# Mutating a nanobody against a hemerythrin domain protein

The target is a hemerythrin domain-containing protein from Candidatus Sysuiplasma superficiale.

Target sequence: MIVSEEKMKDEHRKMEADLRELRNRISDGGDVLGLLSELEERLKNHIYVEEEILFPSLTDEEENRIARGFEYEHAAILTLVDKIHRGISEGDMALALKKTESTLRLFSQHSRREEMTAYRSWTERTAGSGAKTERSFAGSLPKDWKCRFFRDRGA

Starting nanobody, numbered sequentially rather than by an antibody scheme: QVQLVETGGGLVQPGGSLKLSCAASGSISDDDLMGWYRQAPGKQRELVATMMLGGLIYSEDSVKGRFTISRDNAKNTVYLQMNSLKPEDTAVYYCNAQIFDYDGGDYWGQGTQVTVSS

The two are predicted to dock like this:
Amino acid sequence: MIVSEEKMKDEHRKMEADLRELRNRISDGGDVLGLLSELEERLKNHIYVEEEILFPSLTDEEENRIARGFEYEHAAILTLVDKIHRGISEGDMALALKKTESTLRLFSQHSRREEMTAYRSWTERTAGSGAKTERSFAGSLPKDWKCRFFRDRGA
Amino acid sequence: QVQLVETGGGLVQPGGSLKLSCAASGSISDDDLMGWYRQAPGKQRELVATMMLGGLIYSEDSVKGRFTISRDNAKNTVYLQMNSLKPEDTAVYYCNAQIFDYDGGDYWGQGTQVTVSS
């Protein structure tokens, strides 16, 4: 699979749309579990591509410092998603709604910053051709997979 | 609407310590991020440390082991304990809050000068 800046931005828009739809279903009493599961899987695969394919190709010191901040934000986003799961599993739909709104806001701010900084730098480095990876955005990750922040900080 | 009030900056000798405080006057939830950035002359503002309420903490590698971020949940206040200060820590330190509620936003304090000089 070829991963390009365009595909990564499309992934951001899709996950934003899914978060808005999740918010609507939580508010209106719709079916939330299937959507949340699909969104979480897509989010984790997207983060994998960023942290394992995109960010390592950045060689500038300032870009690397910015990428480390994005890795922290990935951990924060995943923590919020876990809180959505908790709210739903406990039947606390007010909590689930609040955490979904927090996730949408953080994710949207985070993804715009990635697009303006890391993605632009990566596109220039690859001359717009993108990168090859065997990872798909809908593939399964290992059950014990963790984003870099949790792997590095949890050791 | 959130206002951030910073205190604790000043002039200190190399090897000294300072404790910065940032109190938020608005509604802050356990998901919101509060932390510290710094900007040295001629450089871009850089993240120093940040935390989510409940303990998800990030510190920049250059300050790890010397700076500790903490939070008093009852007072909506975040602290930066700065130990073993070096001349390269000289900067304006800015409090930042990222508030994710409906009327939220990205809020900054006015900044406090930290000068490490012999």

All structures and binding outcomes here are computed, not measured.

## Round 1: Tyr102 to Gly

Mutating the binder's Tyr102 to Gly, in CDR3, is predicted to stabilize the complex, and the variant becomes the incumbent, the best design so far. Both residues hydrogen-bond to target Arg105 through the backbone, so the ring is dispensable. A second backbone bond to Arg105 moves from binder Asp101 to Asp103, suggesting that the loop settles differently.

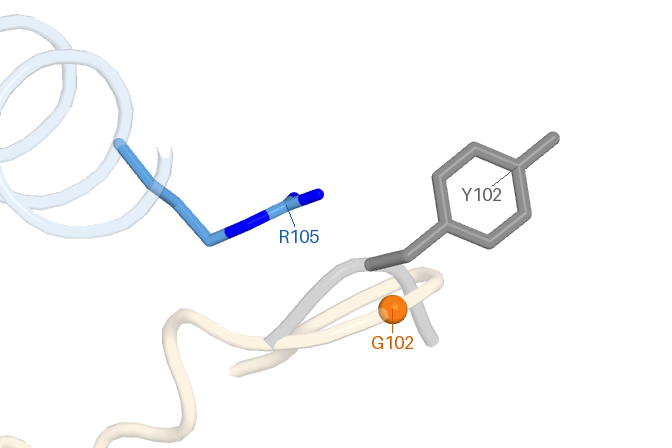
Tyr102 to Gly beside target Arg105, with the old side chain in gray, the new residue in orange and the target in blue. Only one of the repeated predictions is pictured each time, with dashes for its possible hydrogen bonds; the discussion ignores those that don't recur across predictions.

## Round 2: Met51 to Phe

Changing Met51 to Phe in CDR2 ranks far worse, and the incumbent stands. Either side chain only grazes target Tyr72, but binder Leu56 loses its packing and backbone hydrogen bond with that tyrosine, and binder Met52 leaves target Leu80. The rigid ring may displace the loop. A new salt bridge from binder Asp61 to target Arg68 does not compensate.

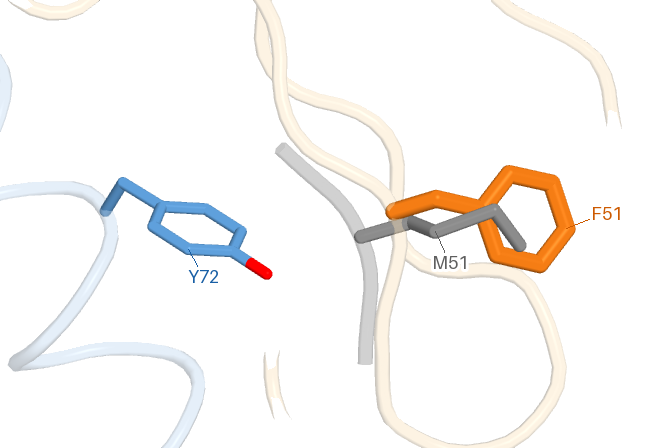
Met51 to Phe, with target Tyr72.

## Round 3: Asp101 to Ser

The CDR3 mutation Asp101 to Ser ranks better and is carried forward. Aspartate forms a salt bridge with target Lys98, whereas serine merely brushes target Ser102 and Arg105. These contacts do not explain the gain, although an exposed salt bridge often returns little once the cost of shedding water is paid.

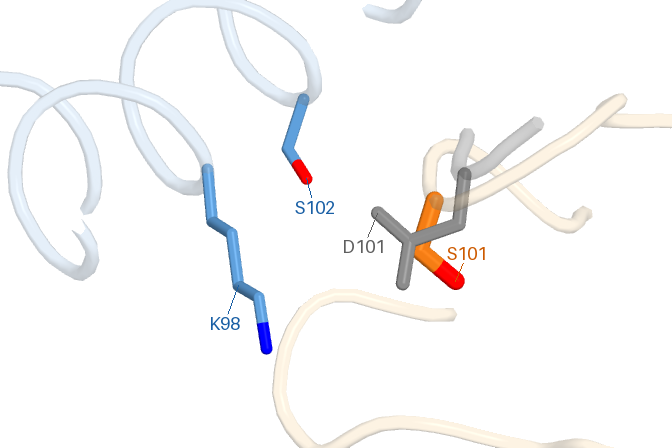
Asp101 to Ser, with target Lys98 and Ser102.

## Round 4: Ser101 to Pro

Taking the new Ser101 to Pro is predicted to destabilize the complex greatly, so serine stays. The light contacts with target Ser102 and Arg105 disappear, and binder Met52 separates from target Leu80. Proline restricts backbone angles and lacks an amide hydrogen, so it may prevent a loop shape open to both serine and aspartate.

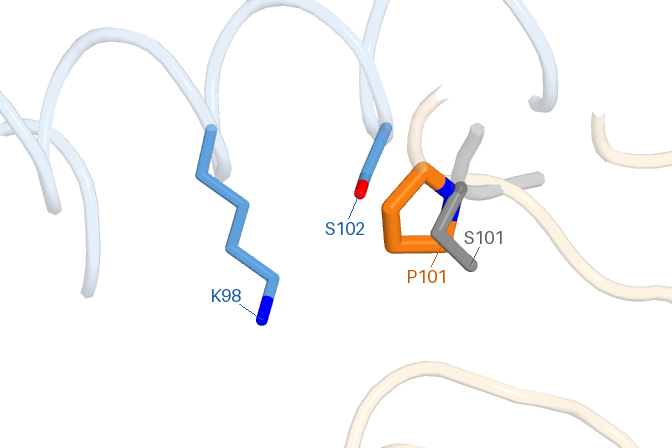
Ser101 to Pro, with target Lys98 and Ser102.

## Round 5: Tyr58 to Phe

With Tyr58 to Phe in CDR2, the design ranks about the same, and tyrosine is retained. Both rings lie against target Arg68 and Tyr72. Phenylalanine trades target Phe149 for Gly69, while binder Glu60 gains a salt bridge to target Arg65. The hydroxyl appears to matter little.

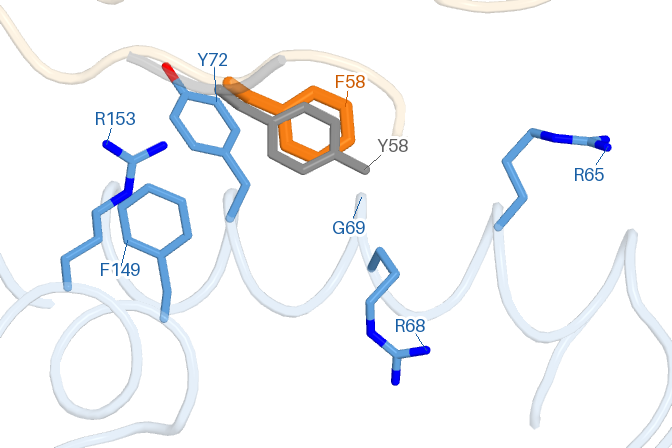
Tyr58 to Phe among target Arg65, Arg68, Gly69, Tyr72, Phe149 and Arg153.

## Round 6: Asp103 to Gly

Mutating Asp103 to Gly in CDR3 leaves predicted stability essentially unchanged and is not adopted. A backbone hydrogen bond to target Arg105 fades to a glancing contact. That bond may be redundant, since binder Gly102 holds the same arginine.

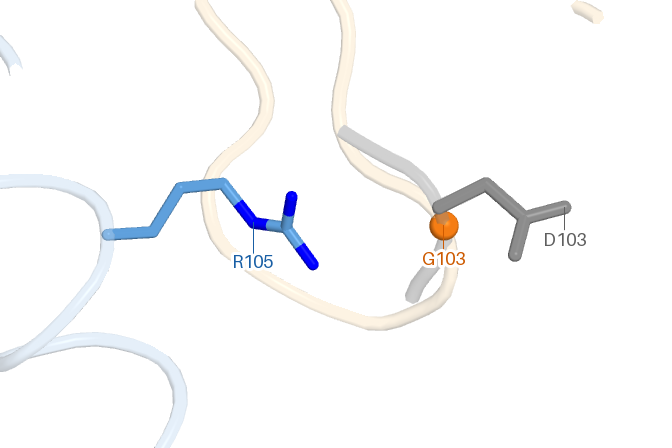
Asp103 to Gly, with target Arg105.

## Round 7: Leu33 to Arg

In CDR1, Leu33 to Arg is predicted to stabilize the complex and joins the incumbent. Arginine preserves leucine's packing against target Tyr72 and adds a salt bridge to target Glu73. A hydrocarbon stem with a positive tip suits an aromatic ring beside an acid. This apparently outweighs the nearby positive charge of target Arg113 and the lost contact between binder Met52 and target Leu80.

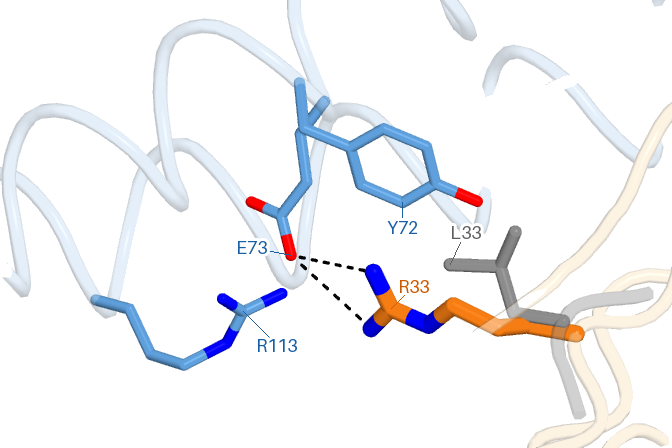
Leu33 to Arg, with target Tyr72, Glu73 and Arg113.

## Round 8: Phe100 to Gly

The CDR3 mutation Phe100 to Gly ranks far worse and is discarded. Phenylalanine rests against target Ser102, Arg105 and Leu106, while glycine keeps only the backbone hydrogen bond to Arg105. Binder Asp31 also loses its packing with target Lys99, though binder Met52 regains target Leu80. The likely cost is the surface that the ring buries.

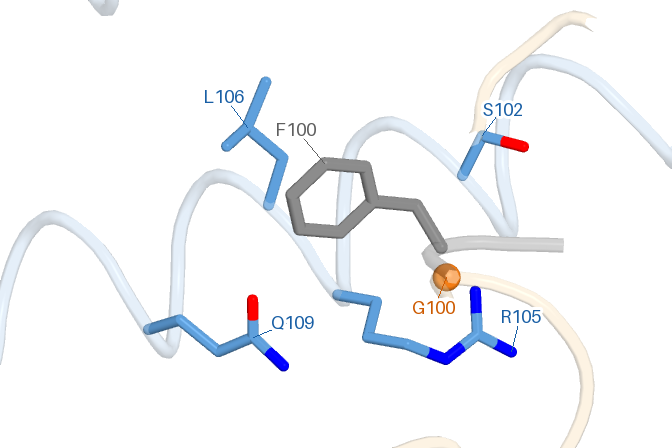
Phe100 to Gly, with target Ser102, Arg105, Leu106 and Gln109.

## Round 9: Gly102 to Ser

Changing the binder's Gly102 to Ser ranks level with the incumbent, which keeps glycine. The backbone bond to target Arg105 persists, and binder Phe100 gains contact with target Gln109. Glycine's unusual flexibility therefore seems unnecessary here.

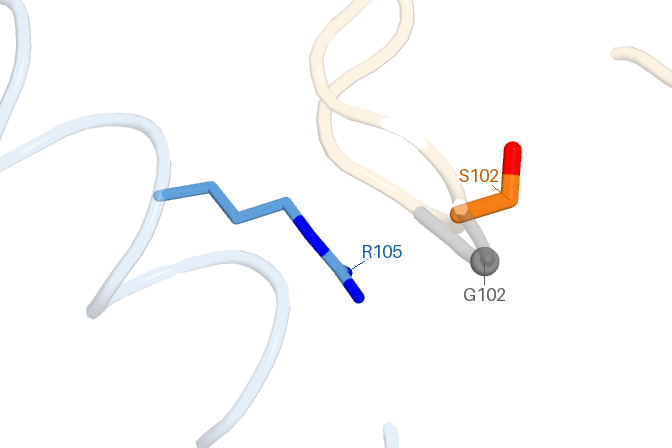
Gly102 to Ser, with target Arg105.

## Round 10: Ser101 to Pro

Ser101 to Pro, now in a binder carrying Arg33, again ranks far worse and is dropped. Serine's faint contacts with target Ser102 and Arg105 vanish. This time the neighbouring binder Phe100 also loses its contact with Ser102 and its backbone bond to Arg105, supporting the inference that proline distorts CDR3.

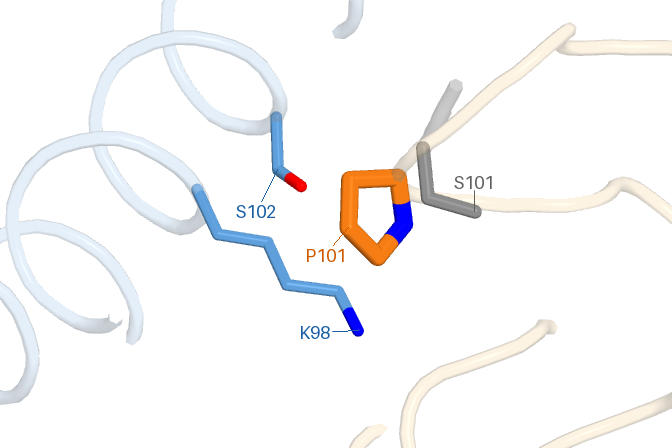
Ser101 to Pro, shown with target Lys98 and Ser102.

## Round 11: Leu56 to Tyr

In CDR2, Leu56 to Tyr is predicted to destabilize the complex severely, so leucine remains. Leucine nestles among target Tyr72, Ala75, Ala76, Phe149 and Phe150. Tyrosine keeps the backbone bond to Tyr72 and contact with both phenylalanines, and it touches and hydrogen-bonds to target Thr79. However, it gives up packing with Tyr72 and both alanines. It is probably too long and polar for this hydrophobic patch.

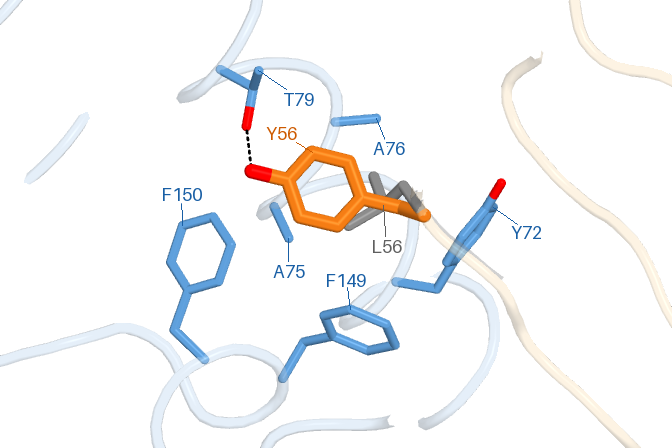
Leu56 to Tyr among target Tyr72, Ala75, Ala76, Thr79, Phe149 and Phe150.

## Round 12: Phe100 to Ser

A binder with Phe100 to Ser ranks far worse and is set aside. Serine retains contact with target Ser102 and the backbone bond to Arg105, but not the ring's packing against Arg105 and Leu106. Restored contacts from binder Met52 to target Leu80 and binder Asp103 to Arg105 fall short. With glycine's result, this points to a need for hydrophobic bulk.

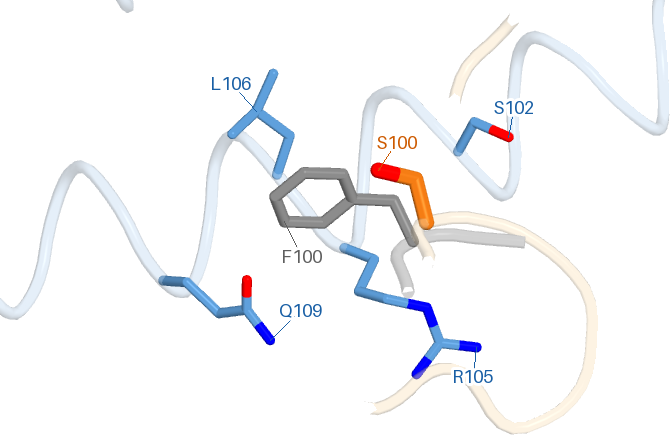
Phe100 to Ser, with target Ser102, Arg105, Leu106 and Gln109.

## Round 13: Asp31 to Glu, Met51 to Ile and Leu56 to Ile

Together, Asp31 to Glu in CDR1 and Met51 to Ile and Leu56 to Ile in CDR2 make no clear difference to predicted stability, and none is kept. Glutamate preserves the salt bridge to target Lys99 and the hydrogen bond to target Ser102, while shifting some packing from Lys99 to Leu80. Ile51 loses methionine's marginal contact with target Tyr72.

Ile56 still meets target Ala75, Ala76 and Phe149 but loses Phe150 and Tyr72, backbone bond included. Binder Thr50 also leaves Tyr72. These conservative mutations seem tolerated as a set, though a gain from one could mask a loss from another.

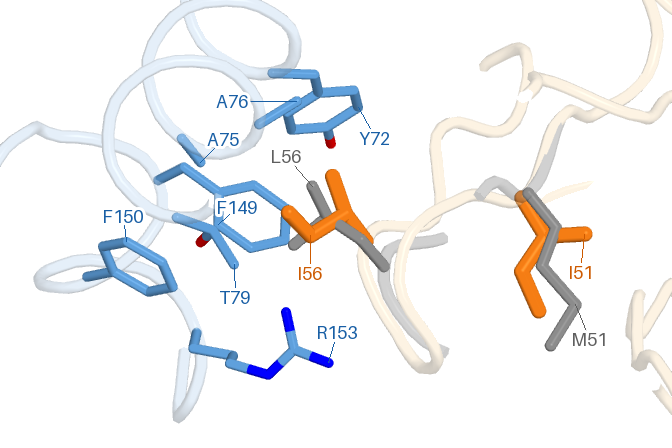
Leu56 to Ile and Met51 to Ile, with target Tyr72, Ala75, Ala76, Thr79, Phe149, Phe150 and Arg153.

## Round 14: Gln98 to Tyr

Mutating Gln98 to Tyr in CDR3 ranks worse, leaving the incumbent in place. Glutamine scarcely reaches target Gln109, whereas tyrosine lies against it and forms a hydrogen bond. Meanwhile, binder Asp31 loses both its hydrogen bond and its packing with target Ser102. The local gain may come at the expense of a more valuable contact.

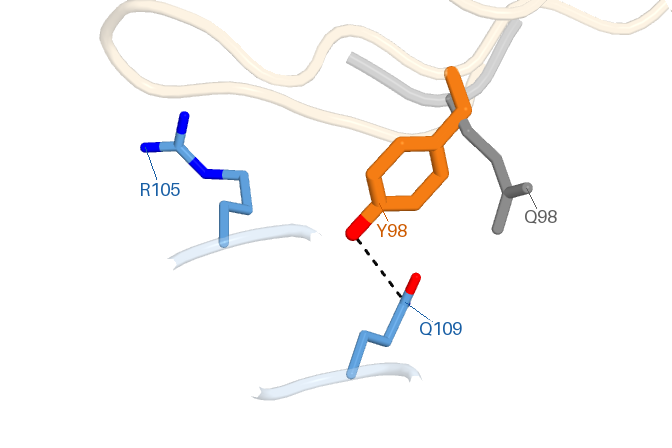
Gln98 to Tyr, with target Arg105 and Gln109.

## Round 15: Arg33 to Lys, Ile99 to Leu and Gly102 to Lys

The combination of Arg33 to Lys, Ile99 to Leu and Gly102 to Lys is predicted to stabilize the complex, and all three enter the incumbent. Lys33 keeps the contact with target Tyr72 and the salt bridge to Glu73 without arginine's close approach to target Arg113. In CDR3, Leu99 loses isoleucine's slight contact with target Arg105, Lys102 maintains the backbone bond to it, and Gly104 gains a backbone bond to target Gln109. Reduced repulsion and the added bond are plausible causes, but no single mutation can be credited.

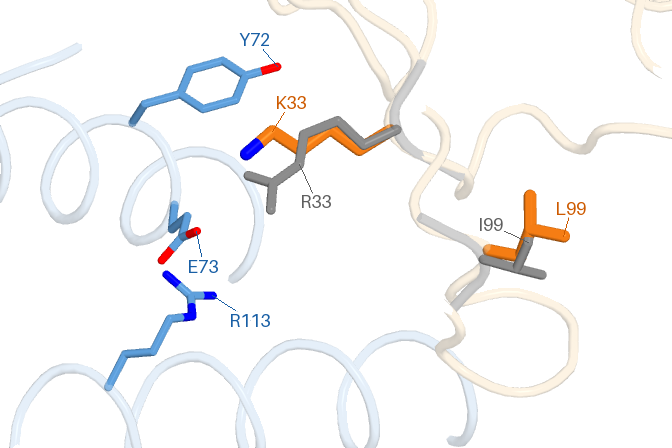
Arg33 to Lys and Ile99 to Leu, with target Tyr72, Glu73 and Arg113.

## Round 16: Asp31 to His

The CDR1 mutation Asp31 to His ranks far worse and is rejected. Aspartate sits against target Lys99 and Ser102, forming a salt bridge with the first and a hydrogen bond with the second. The variant cannot be placed reliably on the target, so its contacts are unknown. Loss of the negative charge is a reasonable explanation, consistent with glutamate's apparent tolerance in round 13.

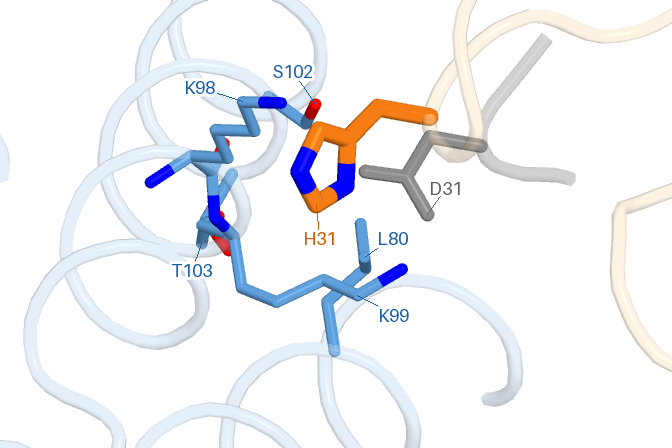
Asp31 to His, laid onto the earlier design's pose, with target Leu80, Lys98, Lys99, Ser102 and Thr103.

## The resulting design

The best design overall comes from round 15. Relative to the start, it carries Leu33 to Lys, Ile99 to Leu, Asp101 to Ser and Tyr102 to Lys. It ranks far better than the starting nanobody, and its interface is predicted with confidence.

Final sequence: QVQLVETGGGLVQPGGSLKLSCAASGSISDDDKMGWYRQAPGKQRELVATMMLGGLIYSEDSVKGRFTISRDNAKNTVYLQMNSLKPEDTAVYYCNAQLFSKDGGDYWGQGTQVTVSS

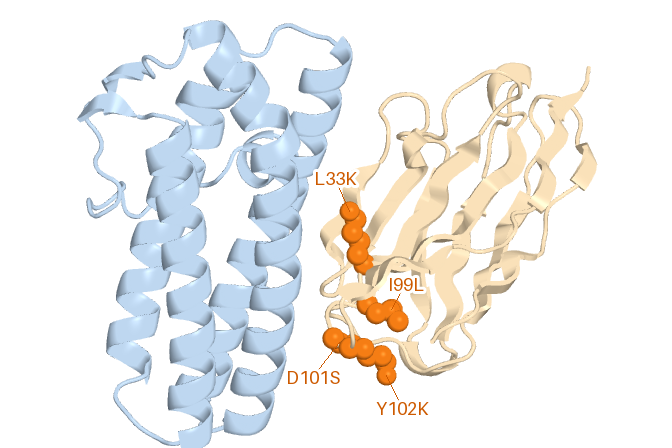
The whole final complex, with the target in pale blue, the binder in pale orange and side chains that differ from the start as orange spheres.

## What this target wants from a binder

In CDR1, the predictions favor complementary charges: an acid at position 31 for target Lys99 and Ser102, and a long, positive side chain at 33 that lies against target Tyr72 and pairs with Glu73.

In CDR2, they favor hydrophobic fit. Position 56 suits a leucine-sized aliphatic residue among target Tyr72, Ala75, Ala76, Phe149 and Phe150, while 58 accepts tyrosine or phenylalanine. Binder Thr50, Met52 and Leu53 extend this surface in the final model, although none is tested by mutation.

In CDR3, they favor a large hydrophobic residue, Phe100, against target Ser102, Arg105 and Leu106, with serine beside it at 101. The loop's hydrogen bonds to target Arg105 and Gln109 come from its backbone, and position 102 accommodates glycine, serine or, alongside other mutations, lysine.

The predictions disfavor histidine at binder position 31, phenylalanine at 51, tyrosine at 56, 98 or 102, small residues at 100 and proline at 101. An added hydrogen bond or salt bridge is not expected to make up for disturbing the main contacts at 31, 56 and 100.